The target is the thiamine biosynthesis protein ThiS from Chloracidobacterium.

Target sequence: MEITINGEKRALPGHLTLAELLAELGLTDLRRVAVERNGALAPRDQWGKLQLADGDQLEIVHFVGGG

Starting antibody Fv, numbered sequentially along each chain: VH: QVQLQESGPGLVKPSETLSLTCTVSGGSILKGIFAWGWIRQPPGKGLEWIGSIFVGFATFYNPSLKSRVTISVDTSKNQFSLKMNSMTAADTAVYYCARERYYTRGASFGYHEFIFDYWGQGTLVTVSS VL: QSALTQPPSVSGAPGQRVAISCTGSSANIGGGKDIHWYQQLPRTAPKLLIYGSSNRASGVPDRFSGSQSGTSASLVITGLQPEDEADYFCQSEDESLDDRVFGTGTKVTVL

This is the structural model for those sequences.
Amino acid sequence: MEITINGEKRALPGHLTLAELLAELGLTDLRRVAVERNGALAPRDQWGKLQLADGDQLEIVHFVGGG
Amino acid sequence: QVQLQESGPGLVKPSETLSLTCTVSGGSILKGIFAWGWIRQPPGKGLEWIGSIFVGFATFYNPSLKSRVTISVDTSKNQFSLKMNSMTAADTAVYYCARERYYTRGASFGYHEFIFDYWGQGTLVTVSS
Amino acid sequence: QSALTQPPSVSGAPGQRVAISCTGSSANIGGGKDIHWYQQLPRTAPKLLIYGSSNRASGVPDRFSGSQSGTSASLVITGLQPEDEADYFCQSEDESLDDRVFGTGTKVTVL
Repeated sequence: MEITINGEKRALPGHLTLAELLAELGLTDLRRVAVERNGALAPRDQWGKLQLADGDQLEIVHFVGGG
Repeated sequence: QVQLQESGPGLVKPSETLSLTCTVSGGSILKGIFAWGWIRQPPGKGLEWIGSIFVGFATFYNPSLKSRVTISVDTSKNQFSLKMNSMTAADTAVYYCARERYYTRGASFGYHEFIFDYWGQGTLVTVSS
Repeated sequence: QSALTQPPSVSGAPGQRVAISCTGSSANIGGGKDIHWYQQLPRTAPKLLIYGSSNRASGVPDRFSGSQSGTSASLVITGLQPEDEADYFCQSEDESLDDRVFGTGTKVTVL
């Protein structure tokens, strides 16, 4: 499976949920992460169920503030 | 072109709750990764971020104000709102609503920052008995 | 103590160069955060001027430039014009305060 993450293509071994992908990327503070999938916000409560597909376009955005 | 306009009372009594609304035109608050924020400026002083909302996702607050601030959204009216409890004279300020957009820094993951790219004209809120 | 400190005022004659400093700490500028600059004309809302330490916002003349080094940043205005008379605020994210912080502000006066 090949997807684009923040403008870079990546090959992934098999199918993953969005939550599994974020864990694989080693992100440390998911409270401050937003994900846009194919031009739409991916709701946080769906990250564990959202199956990534070949050709998906992700923008993973970190932000600061409001602890 | 996105435009923001604050509305609400100009006078609030001490200990009461401030309620302000920002009406967004020229674009939907539901689209894209934008944050919709509130900033205040006491007369003759600097700017203080109050909080921001990503619609349908999360709300973030200035930790020093978090205990008395709530930001909410009415998507049917394309509006977002500020409530601030327990107002005092120190809360007298011009209150601005603003949009935040991100930009990418460098090529690594998590390299995004947000900036306030559109501002409302501001509304003066005076706290007085 | 503000997390981002600016001189209260600077002044210059038309055509001159003025510089506005913004001094932060390892929690913001020194920790790899960018500096952004906002211009506030009298009795108006702030307007984005410079972002990402050195990028001009749309429509900003090239006489405005920004830079960052260590725990400090600078906004430079060359060819000072009467319409540049305004308050200027730097802004950064601050990880220690968990906040989006604005600088103390600098009034630019054109003589």

Binding has not been measured; every structure and effect described here is a computed prediction.

The first mutant changes heavy-chain glycine 56 to tyrosine in CDR-H2, where the glycine only grazes target Leu41. It is predicted to bind much more tightly and becomes the parent sequence. The tyrosine lies against target Leu41 and Pro43, and its backbone hydrogen-bonds to that of target Arg44. Neighboring heavy-chain Phe57 also rearranges its contacts. The ring probably helps by covering a nonpolar patch that glycine leaves open.

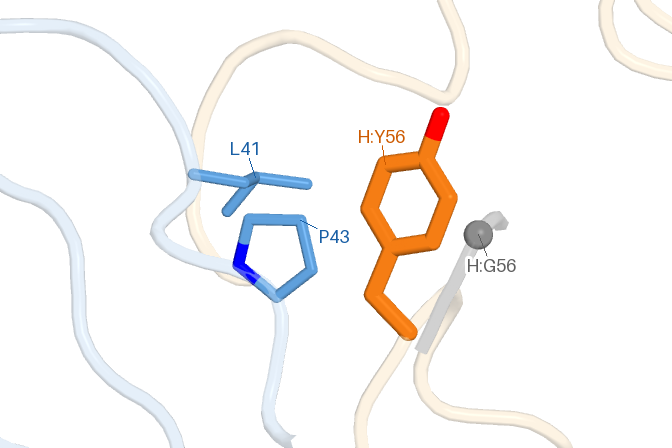
Heavy-chain glycine 56 to tyrosine beside target Leu41 and Pro43, with the old residue gray, the new one orange and target residues blue. In every panel, a dashed line is a polar contact in that particular model; only those that persist from model to model count as bonds in the text.

In CDR-L1, light-chain lysine 33 to methionine replaces a residue that brushes target Val64 and Gly65. Predicted binding is essentially unchanged, and the parent sequence stays. Methionine rests against target Gly65, but a glycine offers little surface to bury, which may explain the lack of benefit.

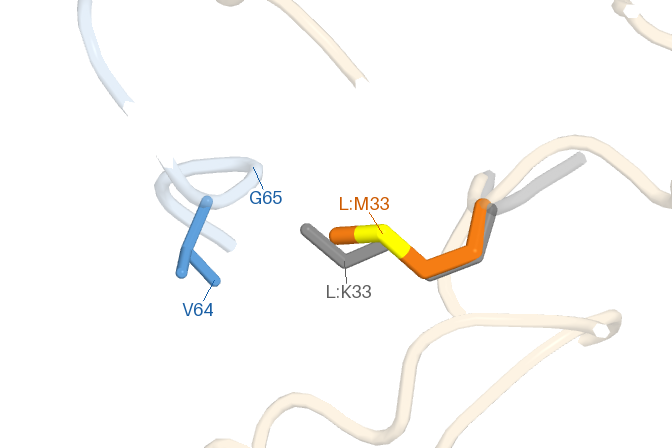
Light-chain lysine 33 to methionine, with target Val64 and Gly65.

A CDR-H1 mutant combines heavy-chain leucine 30 to glutamine and glycine 32 to arginine. The leucine lightly touches target Leu41, and the glycine backbone hydrogen-bonds to target Glu36. The predicted effect is negative, so neither is kept. Glutamine remains peripheral, while arginine forms a salt bridge with target Glu36 and a hydrogen bond to the backbone of target Gly39. However, heavy-chain Tyr56 loses its hold on target Leu41, Pro43 and Arg44. That loss may outweigh the new bonds, although neither mutation can be blamed alone.

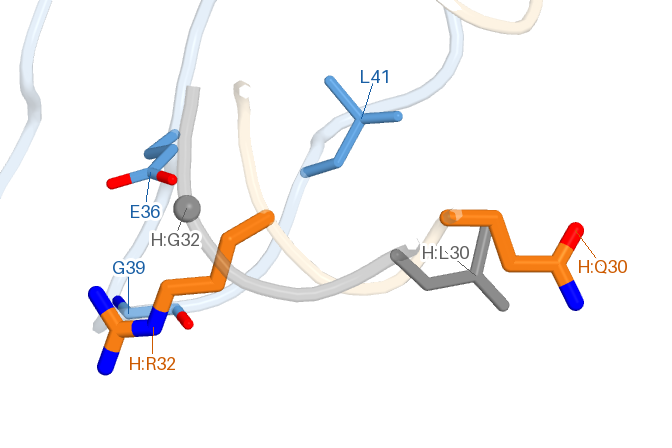
Heavy-chain leucine 30 to glutamine and glycine 32 to arginine, with target Glu36, Gly39 and Leu41.

Heavy-chain glycine 32 to serine adds a small side chain where the backbone bonds to target Glu36. Predicted binding is greatly reduced, and the glycine stays. The mutant cannot be placed reliably on the target, so no contacts explain the result. The loop may need the small size or backbone freedom of glycine.

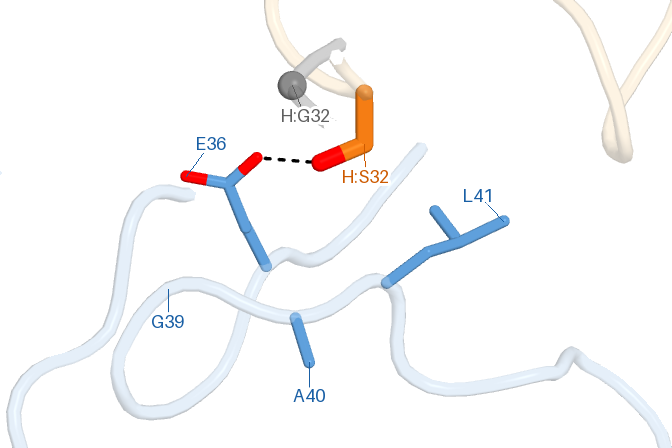
Heavy-chain glycine 32 to serine, with target Glu36, Gly39, Ala40 and Leu41.

In CDR-H3, heavy-chain phenylalanine 109 to tyrosine is paired with tyrosine 111 to tryptophan. Phe109 contacts target Asn6, Leu25 and Leu27, and Tyr111 meets target Gly65 and Gly66. The predicted effect is neutral, and the pair is not adopted. The new tyrosine touches target Ile5 and Leu25, while the tryptophan reaches target Arg32, His62, Phe63 and Val64. Both positions remain aromatic and may simply exchange comparable contacts.

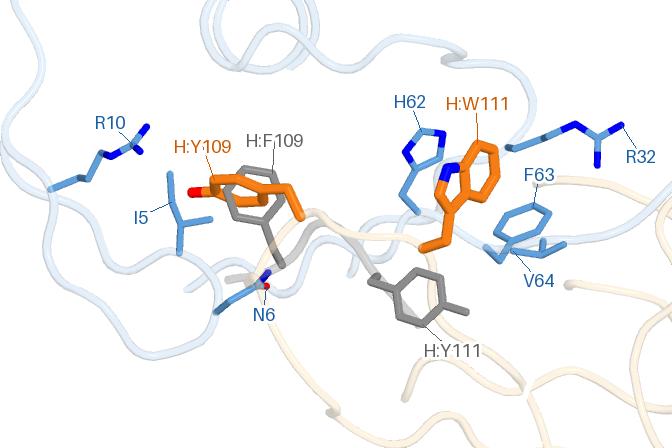
Heavy-chain phenylalanine 109 to tyrosine and tyrosine 111 to tryptophan, with target residues including Ile5, Arg32, His62 and Phe63.

Heavy-chain phenylalanine 60 to methionine replaces a CDR-H2 ring lying against target Arg32 and Phe63. Predicted binding is about the same, so the parent sequence is retained. Methionine only skims target Phe63 and Val64, suggesting that close packing here contributes little in this background.

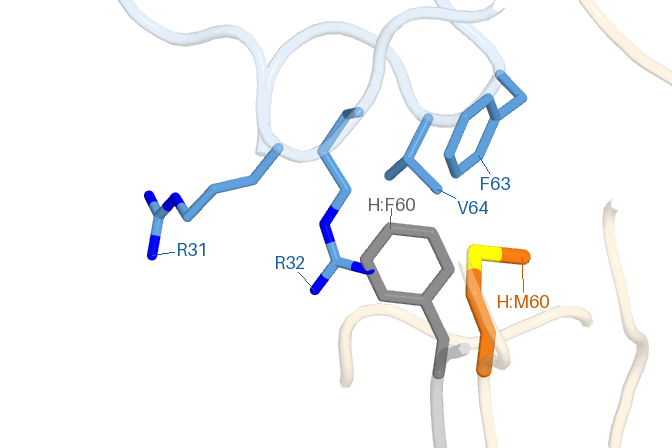
Heavy-chain phenylalanine 60 to methionine, with target Arg31, Arg32, Phe63 and Val64.

Heavy-chain tyrosine 56 to leucine alters the residue covering target Leu41 and Pro43. This mutant is predicted to bind more weakly and is set aside. Leucine touches both residues but lacks the backbone hydrogen bond to target Arg44. Nonpolar character alone seems insufficient; a broad, flat ring may seat the loop better.

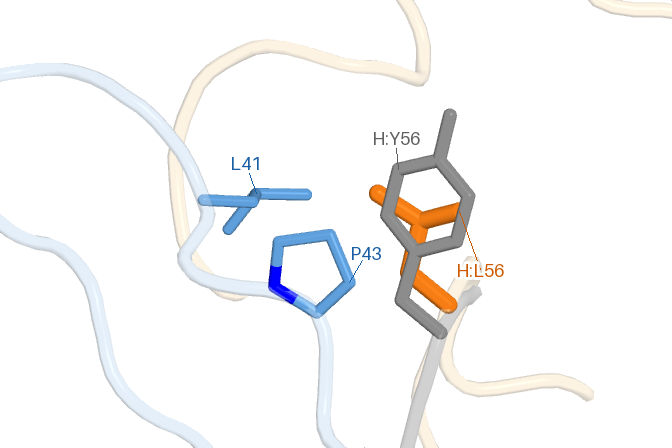
Heavy-chain tyrosine 56 to leucine, with target Leu41 and Pro43.

The next mutant joins heavy-chain phenylalanine 57 to valine with tyrosine 111 to histidine. Phe57 nestles among target Ala34, Val35, Leu41, Ala42 and Trp47, its backbone bonded to Arg44, while Tyr111 meets target Gly65 and Gly66. Predicted binding is reduced, and both mutations are dropped. Valine reaches only target Ala34 and Phe63, and histidine makes faint contact with target His62. Poorer filling of the hydrophobic pocket is a plausible cause, though either mutation could contribute.

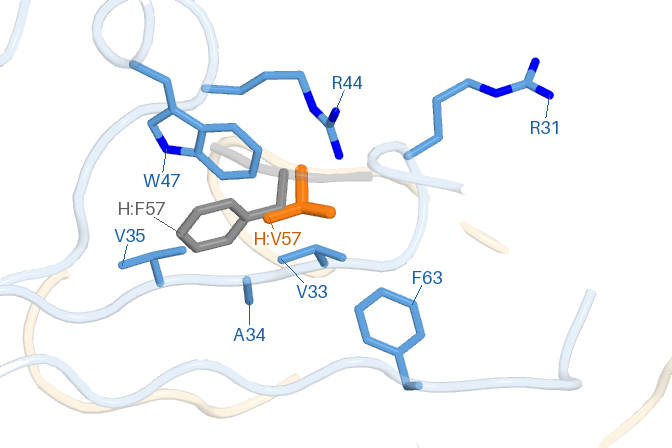
Heavy-chain phenylalanine 57 to valine, with target residues including Ala34, Val35, Trp47 and Phe63.

In CDR-L3, light-chain glutamate 93 to isoleucine changes a residue at the edge of target Phe63. The predicted effect is positive, and this mutant becomes the parent sequence. Isoleucine contacts target Gly65. Nearby, heavy-chain Tyr111 gains contact with target His62 and Val64, and heavy-chain His112 pairs its backbone with that of target Val64. Removing a charge beside this largely nonpolar stretch probably lets the target's tail settle against CDR-H3.

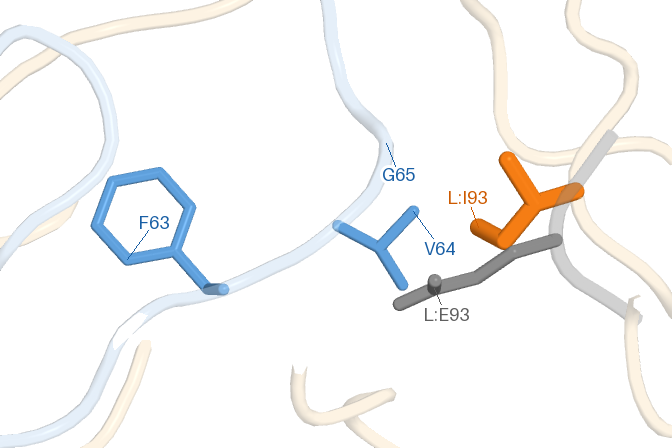
Light-chain glutamate 93 to isoleucine, with target Phe63, Val64 and Gly65.

Heavy-chain tyrosine 102 to glutamate replaces a CDR-H3 ring resting on target Val61. Weaker binding is predicted, so the tyrosine remains. Glutamate hardly reaches the valine. The likely costs are lost nonpolar contact and a negative charge close to target Glu59.

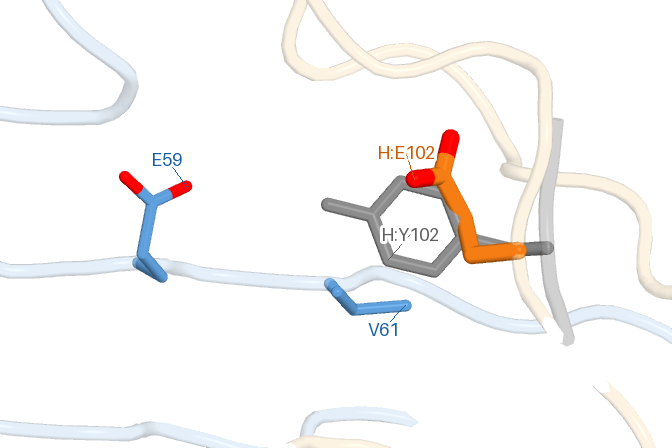
Heavy-chain tyrosine 102 to glutamate, with target Glu59 and Val61.

Another mutant combines heavy-chain lysine 31 to arginine with light-chain aspartate 98 to asparagine. The lysine, in CDR-H1, grazes target Glu36 and Gly39. The aspartate, in CDR-L3, forms a salt bridge with target Arg32 and hydrogen bonds with target Gly67. Predicted binding is improved, and both mutations enter the parent sequence. Arginine hydrogen-bonds to the backbone of target Gly39, asparagine bonds to target Gly66, and heavy-chain Leu30 gains a backbone bond to target Leu41. These may outweigh the losses, which include the salt bridge and the bond from heavy-chain Tyr56 to target Arg44. The credit cannot be divided between the two mutations.

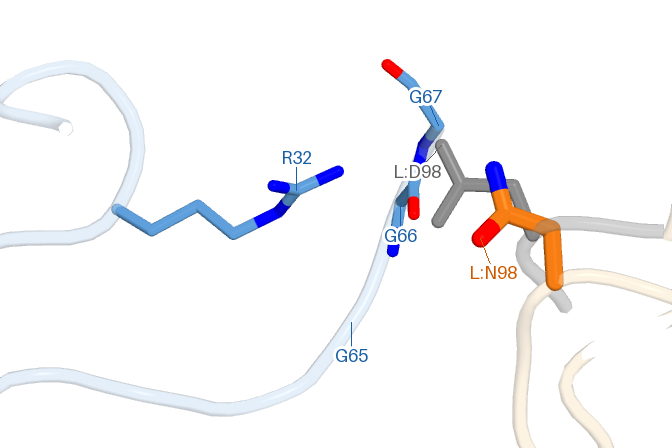
Light-chain aspartate 98 to asparagine, with target Arg32, Gly65, Gly66 and Gly67.

Heavy-chain alanine 35 to phenylalanine enlarges a CDR-H1 residue that has no consistent contact with the target. The mutant is predicted to bind more weakly and is not kept. The ring reaches target Phe63, but heavy-chain Leu30, Arg31 and Ile33 lose contacts with target Leu41, Gly39 and Ala34, respectively. The added bulk seems to disturb the rest of the loop.

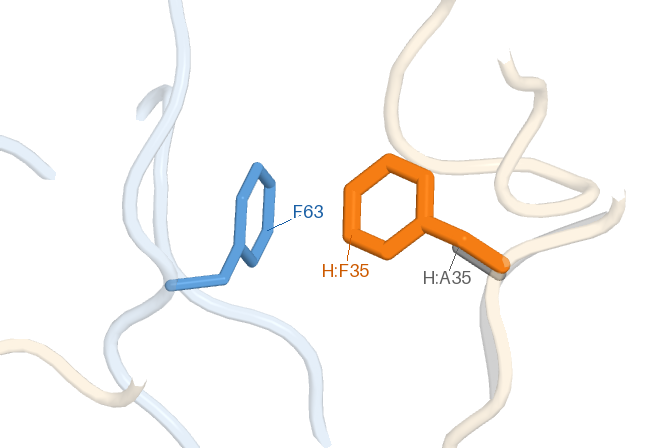
Heavy-chain alanine 35 to phenylalanine, with target Phe63.

Heavy-chain tyrosine 56 to proline again changes the residue over target Leu41 and Pro43. The predicted effect is strongly negative, and the parent sequence stands. Proline makes no lasting target contact, and CDR-H1 loses its hydrogen bonds to target Gly39 and Leu41. Besides removing the aromatic surface, proline restricts the backbone and may distort the loop.

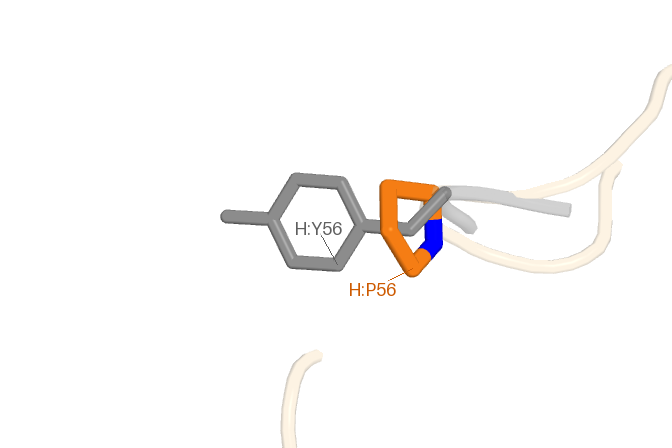
Heavy-chain tyrosine 56 to proline, with the old binder laid onto the new pose and no target residue near enough to draw.

In CDR-H2, heavy-chain phenylalanine 54 to glutamate replaces a ring that meets target Phe63. Predicted binding is sharply reduced, and the mutation is discarded. Glutamate forms a salt bridge with target Arg32, but the antibody shifts and CDR-H1 loses its bonds to target Gly39 and Leu41. The new charge pair apparently cannot compensate for the lost aromatic contact and altered pose.

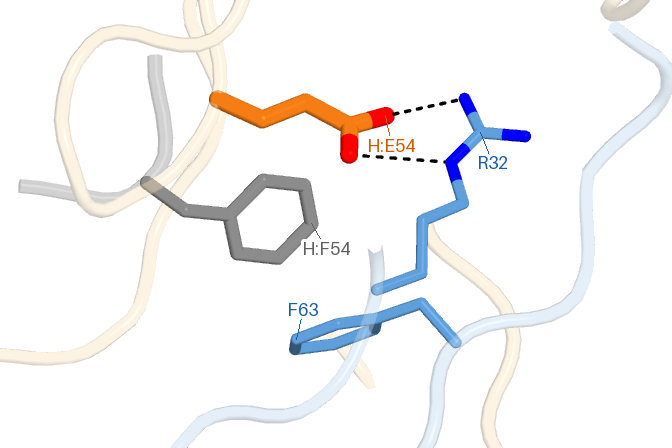
Heavy-chain phenylalanine 54 to glutamate, with target Arg32 and Phe63.

Heavy-chain phenylalanine 57 to alanine is tested with phenylalanine 60 to tyrosine. Phe57 occupies the pocket beside target Trp47, and Phe60 now lies along target Phe63, Gly65 and Gly66. The pair is predicted to bind more weakly and is left out. Alanine keeps only the backbone bond to target Arg44, whereas tyrosine preserves the old contacts and adds a hydrogen bond to the backbone of target Arg31. The emptied pocket is the likelier cause, consistent with the valine mutant, but neither mutant isolates position 57.

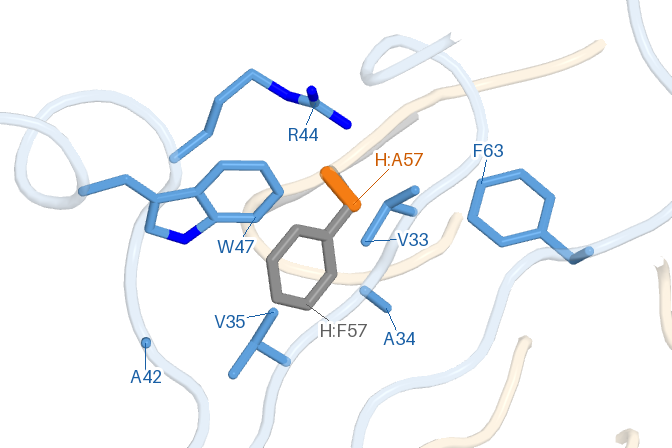
Heavy-chain phenylalanine 57 to alanine, with target residues including Ala34, Val35, Ala42, Arg44 and Trp47.

Heavy-chain leucine 30 to serine changes a residue whose backbone bonds to that of target Leu41. The predicted effect is negative, so leucine is retained. Serine only brushes that residue, and heavy-chain Arg31 no longer rests against target Gly39, although heavy-chain Tyr56 regains its bond to target Arg44. The leucine side chain may help hold the CDR-H1 backbone in place.

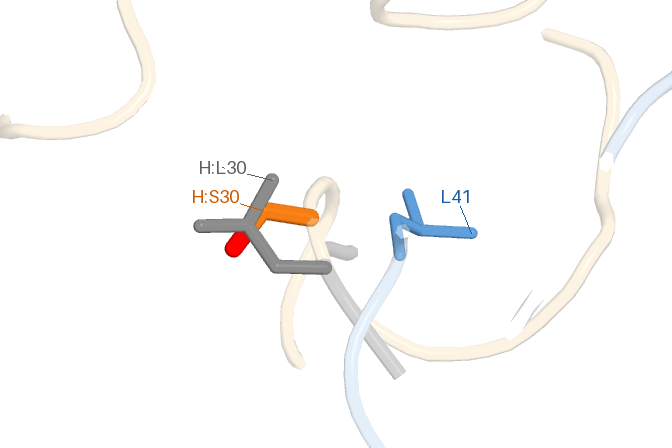
Heavy-chain leucine 30 to serine, with target Leu41.

Heavy-chain alanine 35 to phenylalanine is combined with tyrosine 111 to arginine. The alanine stays clear of the target, while the tyrosine contacts target Arg32, His62, Phe63 and Val64 and hydrogen-bonds to the histidine. Predicted binding is reduced, and neither mutation is kept. Phenylalanine again reaches target Phe63 as other CDR-H1 contacts disappear, and arginine touches only target His62. Because the phenylalanine is unfavorable by itself, the arginine's contribution is uncertain.

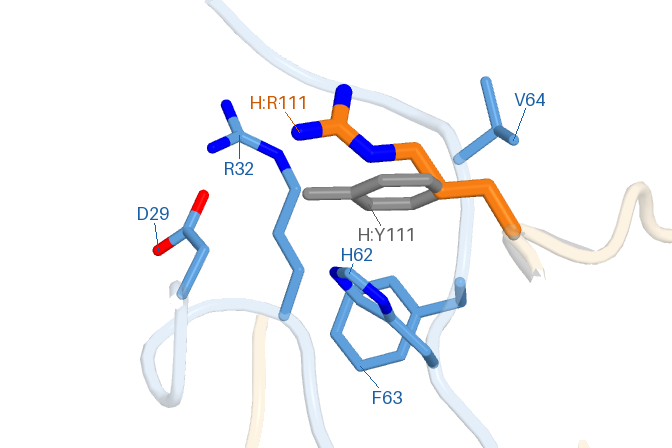
Heavy-chain tyrosine 111 to arginine, with target Asp29, Arg32, His62, Phe63 and Val64.

The best design carries heavy-chain glycine 56 to tyrosine and lysine 31 to arginine, together with light-chain glutamate 93 to isoleucine and aspartate 98 to asparagine. It is predicted to bind much more tightly than the starting antibody, and its interface is modeled with confidence.

Final sequence: VH: QVQLQESGPGLVKPSETLSLTCTVSGGSILRGIFAWGWIRQPPGKGLEWIGSIFVYFATFYNPSLKSRVTISVDTSKNQFSLKMNSMTAADTAVYYCARERYYTRGASFGYHEFIFDYWGQGTLVTVSS VL: QSALTQPPSVSGAPGQRVAISCTGSSANIGGGKDIHWYQQLPRTAPKLLIYGSSNRASGVPDRFSGSQSGTSASLVITGLQPEDEADYFCQSIDESLNDRVFGTGTKVTVL

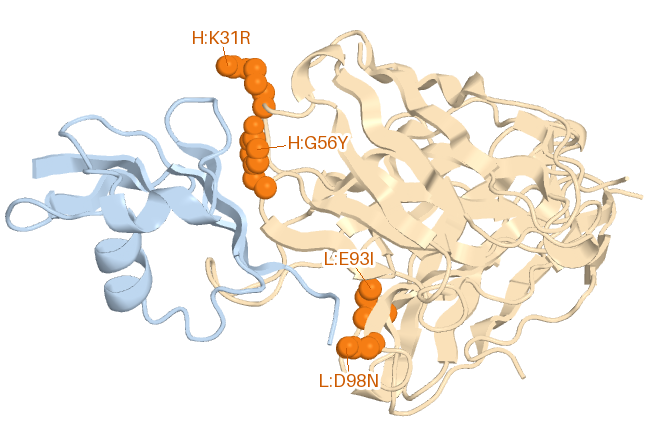
The final complex, with the target pale blue, the binder pale orange and side chains that differ from the start as orange spheres.

Against this target, the predictions favor aromatic side chains over two nonpolar surfaces. On one, heavy-chain Tyr56 covers target Leu41 and Pro43, while heavy-chain Phe57 fills the pocket beside target Trp47. On the other, heavy-chain Phe54 and Tyr102 cover target Phe63 and Val61. Heavy-chain position 60 tolerates methionine, and positions 109 and 111 accept a joint exchange for other aromatics.

Around this core, the predictions favor uncharged light-chain residues along the target's tail: nonpolar Ile93 and hydrogen-bonding Asn98, the latter supported only together with heavy-chain Arg31. They also favor keeping heavy-chain Leu30, Gly32 and Ala35, which appear to preserve the shape of CDR-H1. The heavy-chain changes to avoid are proline at 56, negative charge at 54 or 102, added bulk at 32 or 35, and probably a small side chain at 57. A new salt bridge or ring contact brings no predicted gain in the mutants where it unseats the aromatic core or its neighboring loop.